# Designing a nanobody against a bacterial HU/IHF protein

How does a binder grip a surface that mixes flexible, charged side chains with small nonpolar patches? Burying a polar group costs it its water, so the binder must supply partners while also covering exposed hydrocarbon. Our target is a bacterial DNA-binding protein, HU-beta/integration host factor subunit alpha. Every structure and binding outcome here is computed rather than measured.

Target sequence: MTKRDLVVKIARETGFIQNDVAEVVQKTLDYIAQDLIEGHTIELRNFGVFEIKVRKSRKGRNPNQPKNEVIIPERAVVKFRAGKELKEAVEQLDPTQFK

Starting nanobody: QVQLQESGGGLVQAGGSLRLSCAVSGSISSIDSVGWYRQAPGKQREFVASISSDGITNYRDSVKGRFTISRDNAKNTVYLQMNSLKPEDTAVYYCNAQTEIDADYVRWEDYWGQGTQVTVSS

Predicted structure:
């Protein structure tokens, strides 16, 4: 499902004009992104939490030159943590279909 | 560059029928969806029905089973057949066309007709 598919689906279900839905959807994503870039946590009650997590440095290898080790420095990453209802619903899936 | 002209409104008794027409002209190939909206005095405009370019229809719950939207591609005209009309269906009915202008940035443009009055007397 793409952003376009989501907008079309919401517009059809609500009767709202597609471009108005698109604007609301895009602004929602833009503000989430802006807060994350500023190092803030975003809590969306009954959905989940977007937060910044630091990943530790580690050693890696260039796939084209596997004998040469490189250092992958510590870095900030975005992490999503599902809320309880979403987590419990996803746990109903058959995990073998994702292996 | 899409023009819309509504017709078919009027005064009808409760339980009666009307058929609204929306003639579409201009840049027709870019139209993604055509629909009907209505606005009663002092109320917000509300969705009534729509038909997409691939023929998918959608209806407001309060009109399901009473109203039917359809398209005649040869005439570039969208119809709203309104049966079992009720006084609460009284409103100005507007045709709306929505055109996709940028799929990559997820953008549409919408066009409106002038409206046609529907009055349902009890």
């Amino acid at each position: 499902m793409t952003k376009r598919d989501l907008v079309v689906k919401i517009a059809r279900e609500t009767g709202f004009i597609q471009n108005d839905v698109a604007e609301v959807v895009q602004k929602t994503l833009d503000y989430i992104a802006q807060d994350l870039i500023e190092g803030h946590t975003i809590e969306l009650r009954n959905f989940g939490v977007f937060e910044i997590k630091v990943r530790k440095s580690r050693k890696g290898r260039n796939p084209n030159q596997p004998k040469n080790e490189v250092i992958i420095p510590e870095r900030a990453v975005v992490k999503f943590r599902a809320g309880k209802e979403l987590k419990e619903a996803v746990e109903q899936l058959d995990p073998t279909q994702f292996k | 560059q899409v023009q819309l002209q509504e017709s078919g409104g009027g005064l009808v008794q409760a339980g009666g029928s009307l058929r609204l027409s929306c003639a579409v002209s201009g840049s027709i190939s870019s139209i993604d969806s055509v629909g009907w909206y209505r606005q009663a005095p002092g109320k917000q405009r509300e969705f009534v029905a729509s038909i997409s370019s691939d023929g998918i229809t959608n209806y407001r719950d309060s009109v399901k089973g009473r109203f039917t939207i359809s398209r005649d591609n040869a005439k570039n005209t969208v119809y709203l057949q309104m049966n079992s009309l009720k006084p609460e269906d009284t409103a100005v009915y507007y045709c709306n066309a929505q055109t996709e202008i940028d799929a990559d940035y997820v953008r549409w443009e919408d066009y409106w007709g002038q409206g046609t009055q529907v009055t349902v007397s009890s």

Numbering is sequential along each chain, and swaps are always in the binder. Each trial modifies the best design so far, called the parent.

The target presents R4, V7, V8, R12, Q18 and N19 on helices, and G15 and I17 in a loop. In the starting model, the nanobody's CDR loops meet the helices, while its framework residues Y37, F47 and W112 lie against the target's loop.

## Trial 1: I56Y and W108F

I56 in CDR2 rests against target R12. W108 in CDR3 covers target R4, V7, V8, Q18, N19 and A22, and its backbone hydrogen-bonds to N19.

The pair is computed to be favorable, and both swaps enter the parent. Y56 still lies against R12. F108 keeps the backbone bond and most of the packing, giving up R4 and A22. Elsewhere, binder N58 gains a hydrogen bond to the target's E13 backbone, while binder Q98 loses its bond to the Q18 side chain. Tyrosine may offer arginine a broader face, or the smaller ring at 108 may seat better, but neither swap is isolated.

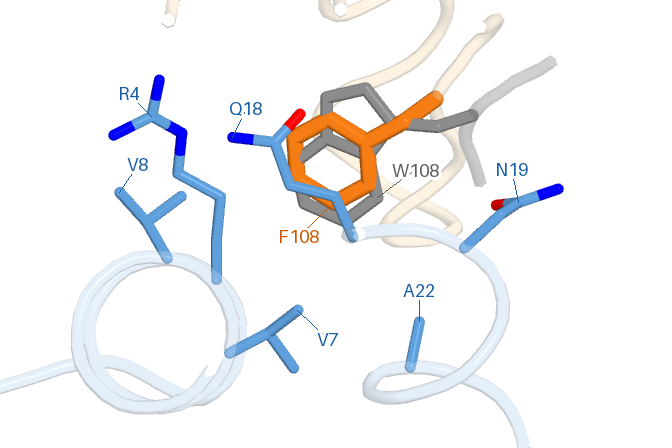
W108F is shown beside target R4, V7, V8, Q18, N19 and A22, with the old side chain gray, the new one orange and target residues blue. Here and below, any dashes link polar atoms that lie close in one sampled model; the text follows the consensus of the predictions, so the two can differ.

## Trial 2: Y56A and F108Y

Y56 contacts target R12, and F108 sits over target V7, V8, Q18 and N19.

This combination is computed to be strongly unfavorable, with no reliable binding pose. Alanine removes most of the packing surface at 56, and the hydroxyl added at 108 may be costly to bury near valines. Either could contribute.

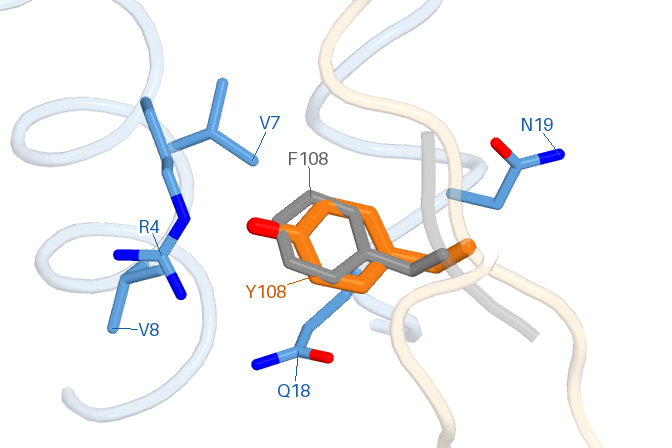
F108Y is shown among target R4, V7, V8, Q18 and N19.

## Trial 3: S52K, Y56R and N96T

In CDR2, S52 grazes target R12 and Y56 leans on it. N96 in CDR3 lightly touches target I17.

The variant cannot be placed with confidence and is computed to be highly unfavorable. Repulsion is a plausible cause, since lysine and arginine bring positive charge toward R12.

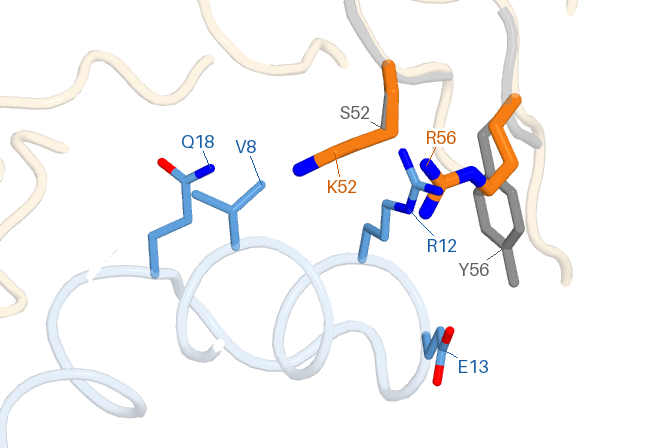
Y56R and S52K are laid onto the parent's pose near target V8, R12, E13 and Q18.

## Trial 4: S52V, N58R and R107P

S52 and CDR3's R107 only brush target R12 and N19, respectively. N58 in CDR2 hydrogen-bonds to the target backbone at R12 and E13.

Together the swaps are computed to be very unfavorable, leaving no trustworthy contacts to inspect. Arginine may be too long to reproduce the amide's bonds, and proline could distort the backbone next to binder F108.

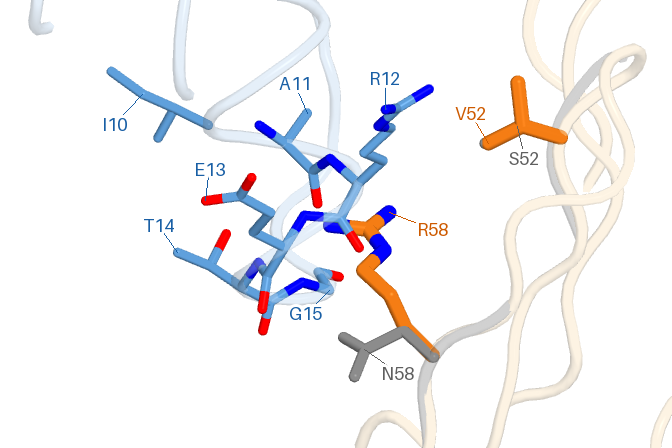
N58R and S52V are overlaid on the parent's pose along target I10 through G15.

## Trial 5: D32I, T99S and F108Y

D32 in CDR1 forms a salt bridge with target R4 and touches Q18, which CDR3's T99 just reaches. F108 covers the patch around target V7 and V8.

The result is computed to be strongly unfavorable, and the pose is uncertain. Isoleucine leaves position 32 without a polar group for its polar neighbors, which may compound any cost of the hydroxyl at 108.

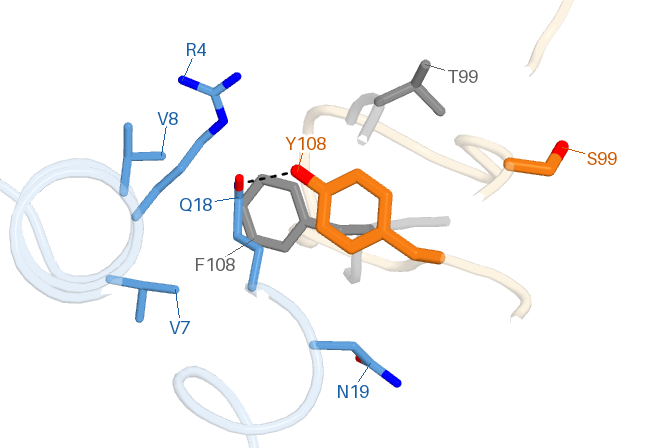
F108Y and T99S appear with target R4, V7, V8, Q18 and N19.

## Trial 6: Y56W and D110E

Y56 lies along target R12, while D110 in CDR3 rests on target I17.

These swaps are computed to be roughly neutral, so the parent stays. W56 reaches both R12 and E13, whereas E110 only skims I17 and N19. There appears to be room for a larger ring at 56, although a gain there could mask a loss at 110.

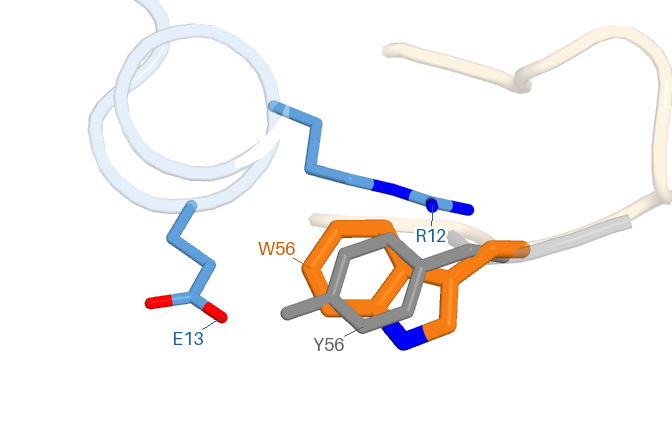
Y56W is shown beside target R12 and E13.

## Trial 7: D32N, Y56V and E100D

D32 and CDR3's E100 both form salt bridges with target R4. Y56 contacts target R12.

Although D32N and E100D look conservative, the set is computed to be highly unfavorable and yields no dependable pose. Neutralizing one acid and shortening the other may leave R4 poorly paired, just as valine reduces the surface offered to R12.

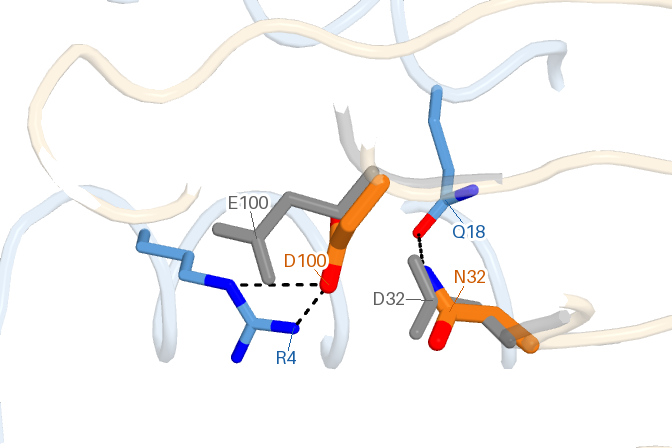
D32N and E100D appear near target R4 and Q18.

## Trial 8: N58H, Q98H and F108K

N58 bonds to the target's R12 and E13 backbone. Q98 in CDR3 lies against target I17 and Q18 and hydrogen-bonds to the Q18 backbone. F108 covers target V7, V8, Q18 and N19.

No convincing complex emerges, and the change is computed to be very unfavorable. Lysine would put a charge against the valines, and the rigid histidines may miss the bonds that the amides make.

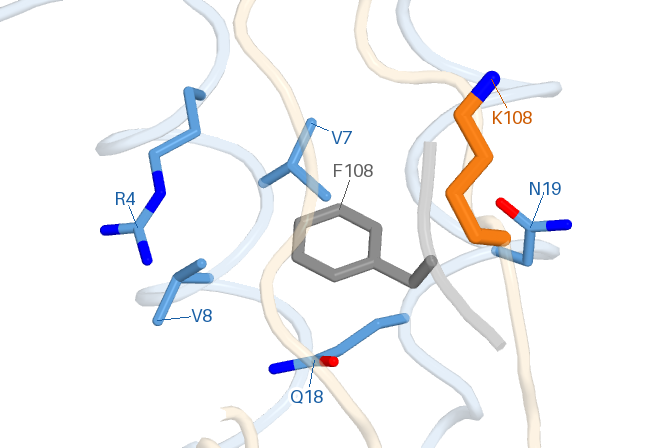
F108K is laid onto the parent's pose among target R4, V7, V8, Q18 and N19.

## Trial 9: Q98L and D110V

Both original residues touch target I17, and Q98 also bonds to the target's Q18 backbone.

Making them nonpolar is computed to be strongly unfavorable, with the binder's placement unresolved. Leucine's side chain cannot hydrogen-bond, so it might cover a target backbone group without satisfying it. A nearby isoleucine does not guarantee that hydrocarbon will fit.

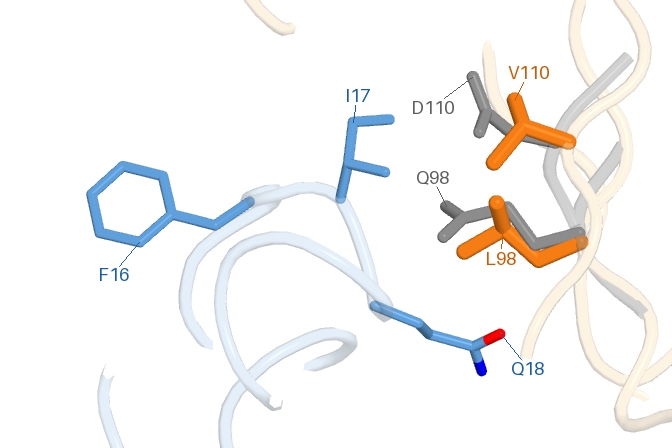
Q98L and D110V are overlaid on the parent's pose beside target F16, I17 and Q18.

## Trial 10: D32Y, D54L and V106M

D32 pairs with target R4, and D54 in CDR2 with target R12. V106 in CDR3 nestles against target K3, R4 and V7.

This set is computed to be highly unfavorable and lacks a credible pose. Removing an acidic partner from each arginine is a possible cause, as is crowding by tyrosine or methionine.

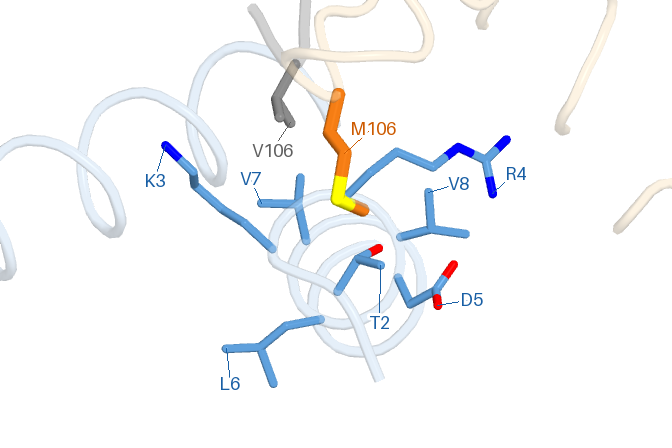
V106M is laid onto the parent's pose along target T2 through V8.

## Trial 11: S52D and Y56S

S52 sits at the fringe of target R12, while Y56 presses against it.

The pair is computed to be very unfavorable, and no reliable arrangement is found. An extra acid near arginine looks attractive, but it may crowd the charge of binder D54 or fail to replace the ring's packing.

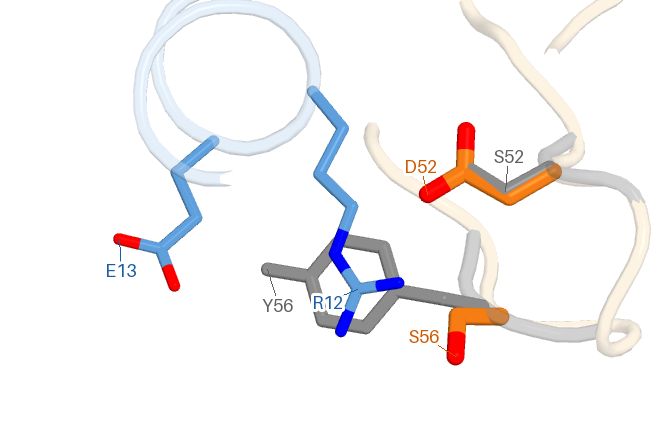
Y56S and S52D are overlaid on the parent's pose near target R12 and E13.

## Trial 12: D54Y and Y56E

D54 supplies a salt bridge to target R12, and Y56 supplies packing.

Exchanging the places of acid and ring is computed to be strongly unfavorable, with no secure pose. The loss of D54's bridge may matter, since salt bridges depend on position as well as charge.

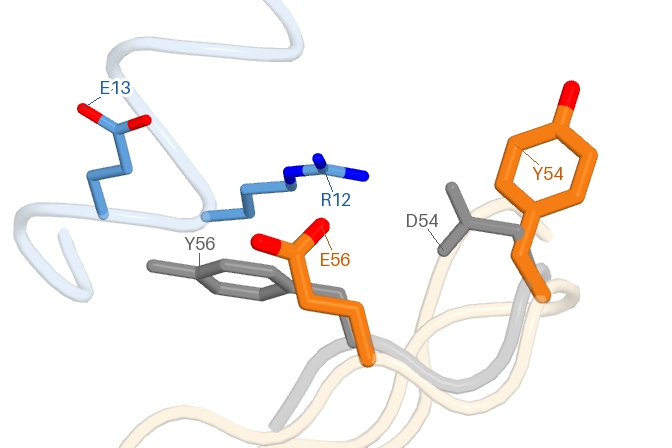
Y56E and D54Y are laid onto the parent's pose beside target R12 and E13.

## Trial 13: Y56E and Q98I

Y56 meets target R12. Q98 touches target I17 and Q18 and bonds to the latter's backbone.

The outcome is computed to be highly unfavorable, and the contacts cannot be trusted. Isoleucine, like leucine, cannot make glutamine's hydrogen bond, though its effect is inseparable here from that of Y56E.

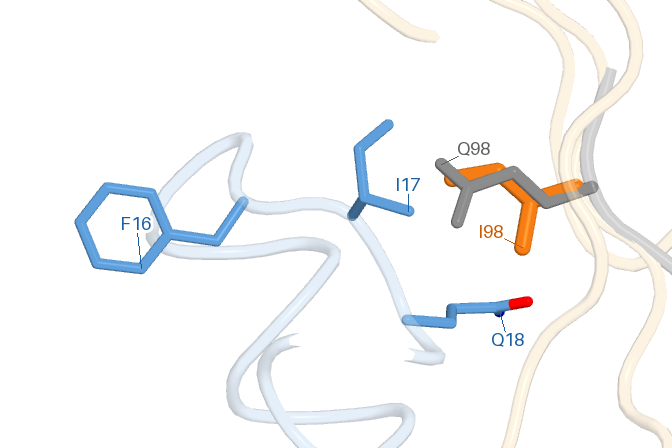
Q98I is overlaid on the parent's pose near target F16, I17 and Q18.

## Trial 14: E100Q and D110I

E100 lies against target R4 in a salt bridge, and D110 contacts target I17.

Removing both charges is computed to make little difference, and neither swap is kept. Q100 still touches R4 and now hydrogen-bonds to it, while I110 meets I17 and N19. Binder D32 gains a hydrogen bond to Q18, and binder F108 reaches R4. A neutral partner of the same length can apparently stand in for glutamate here.

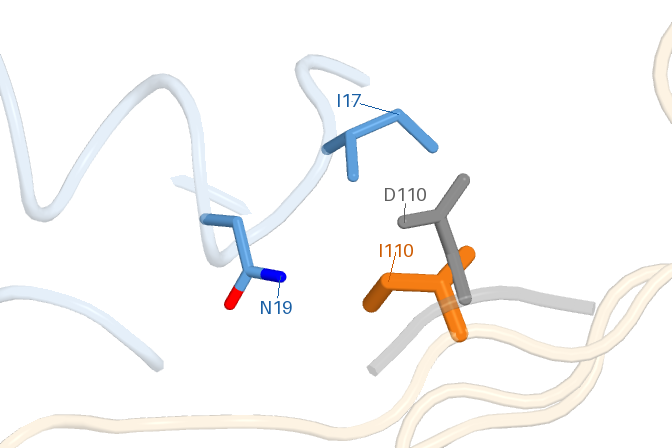
D110I is shown with target I17 and N19.

## Trial 15: S52D, Q98G and R107L

S52 and R107 make glancing contact with target R12 and N19, respectively. Q98 sits against target I17 and Q18, bonded to the backbone.

These swaps are computed to be very unfavorable, leaving the pose in doubt. Glycine deletes the side chain at 98 and may loosen CDR3, although the other swaps could share the blame.

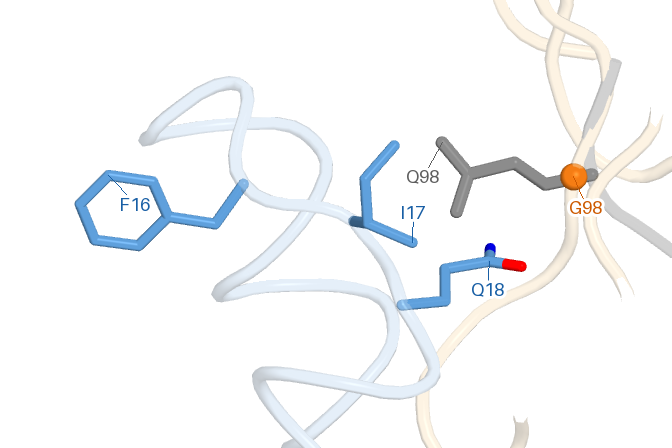
Q98G is laid onto the parent's pose beside target F16, I17 and Q18.

## Trial 16: Y56M and E100Y

Y56 rests on target R12, and E100 pairs with target R4.

The variant is computed to be strongly unfavorable and has no well-defined placement. Tyrosine may be too bulky to engage R4 as glutamate or glutamine does, and the contact with R12 is altered at the same time.

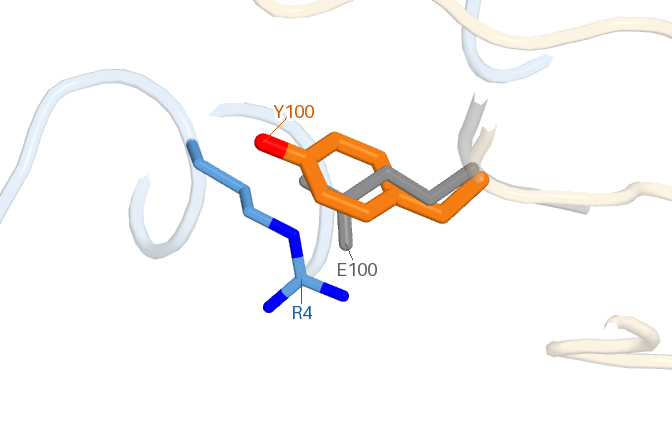
E100Y is shown next to target R4.

## Trial 17: D32N, S33I and A103R

D32 bridges to target R4 and touches Q18, which its CDR1 neighbor S33 only grazes. A103 in CDR3 has no steady target contact.

The combination is computed to be favorable and becomes the parent. N32 gives up the salt bridge and hydrogen-bonds to Q18, I33 reaches R12, and binder Q98 regains its bond to the Q18 side chain. R103 lies against target R4 despite their like charges.

Added packing and hydrogen bonding may outweigh that repulsion, but no single swap can take the credit. D32N also appears in trial 7, so its companions evidently matter.

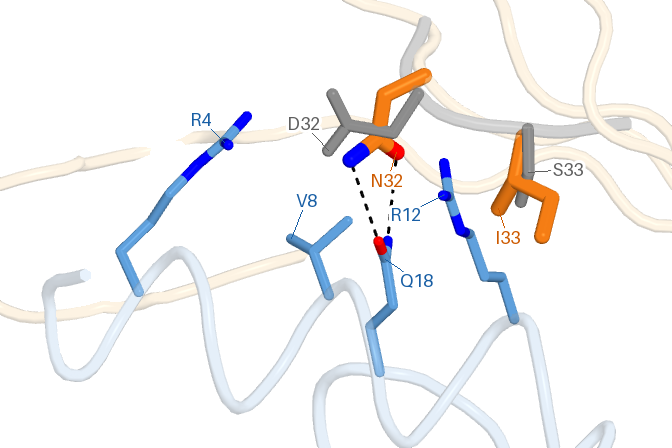
D32N and S33I appear with target R4, V8, R12 and Q18.

## Trial 18: N58Y, R103K and F108Y

N58 bonds to the target's R12 and E13 backbone, and R103 touches target R4. In this parent, F108 covers target V7, V8, Q18, N19 and A22, with its backbone bonded to N19.

The set is computed to be unfavorable and is dropped. Y58 contacts E13 and T14 and keeps the E13 backbone bond, but loses the one to R12. Y108 retains the packing without the N19 bond. K103 sits much as arginine does, and binder I33 gains contact with Q18. The missing hydrogen bonds are a plausible explanation.

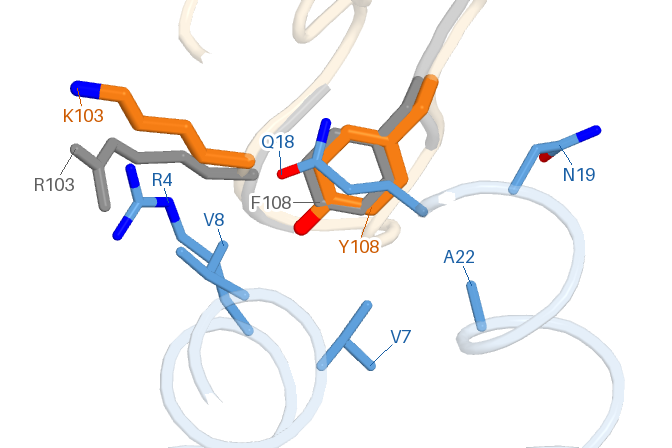
F108Y and R103K are shown among target R4, V7, V8, Q18, N19 and A22.

## Trial 19: I33V and Y56E

I33 and Y56 both lie against target R12.

The change is computed to be about neutral, so the parent stands. V33 leaves R12 and only brushes target Q18. E56 keeps the packing on R12 and adds a salt bridge. Binder S52 gains a hydrogen bond to R12, while binder N58 loses its bond to the E13 backbone.

New polar contacts seem to balance the losses. Glutamate can therefore fit at 56, and trials 12 and 13 may reflect its companion swaps or the earlier parent.

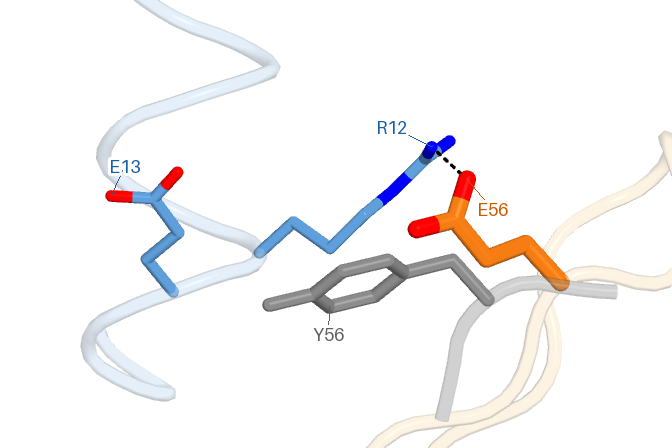
Y56E is shown beside target R12 and E13.

## What this target wants from a binder

The best design comes from trial 17 and carries D32N, S33I, I56Y, A103R and W108F. It is computed to be far more favorable than the start, with moderate confidence in the predicted interface.

Final sequence: QVQLQESGGGLVQAGGSLRLSCAVSGSISSINIVGWYRQAPGKQREFVASISSDGYTNYRDSVKGRFTISRDNAKNTVYLQMNSLKPEDTAVYYCNAQTEIDRDYVRFEDYWGQGTQVTVSS

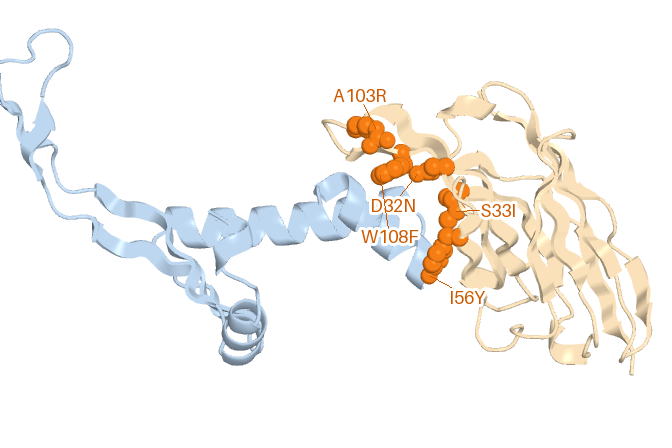
The whole final complex shows the target in pale blue and the binder in pale orange, with side chains that differ from the start as orange spheres.

The predictions favor giving each target arginine at the site both a polar partner and a surface to lie on. For R12, the binder supplies acidic D54 alongside I33 and Y56, with tryptophan or glutamate tolerated at 56 in particular combinations. For R4, it supplies nonpolar V106 and glutamate, or possibly glutamine, at 100. The separate value of binder R103 is unknown.

They also favor phenylalanine at binder position 108, over target V7 and V8, and amides where hydrogen bonds are available: N58 for the target's R12 and E13 backbone, and N32 and Q98 for target Q18. Framework Y37, F47 and W112 cover the target's G15 and I17 but remain untested, while binder position 110 appears fairly permissive.

The predictions argue against replacing the binder's amides at 58 and 98, removing its acid at 54, putting a hydroxyl or charge at 108, or gathering positive charge near target R12. Because every trial combines swaps, each of these preferences remains an inference.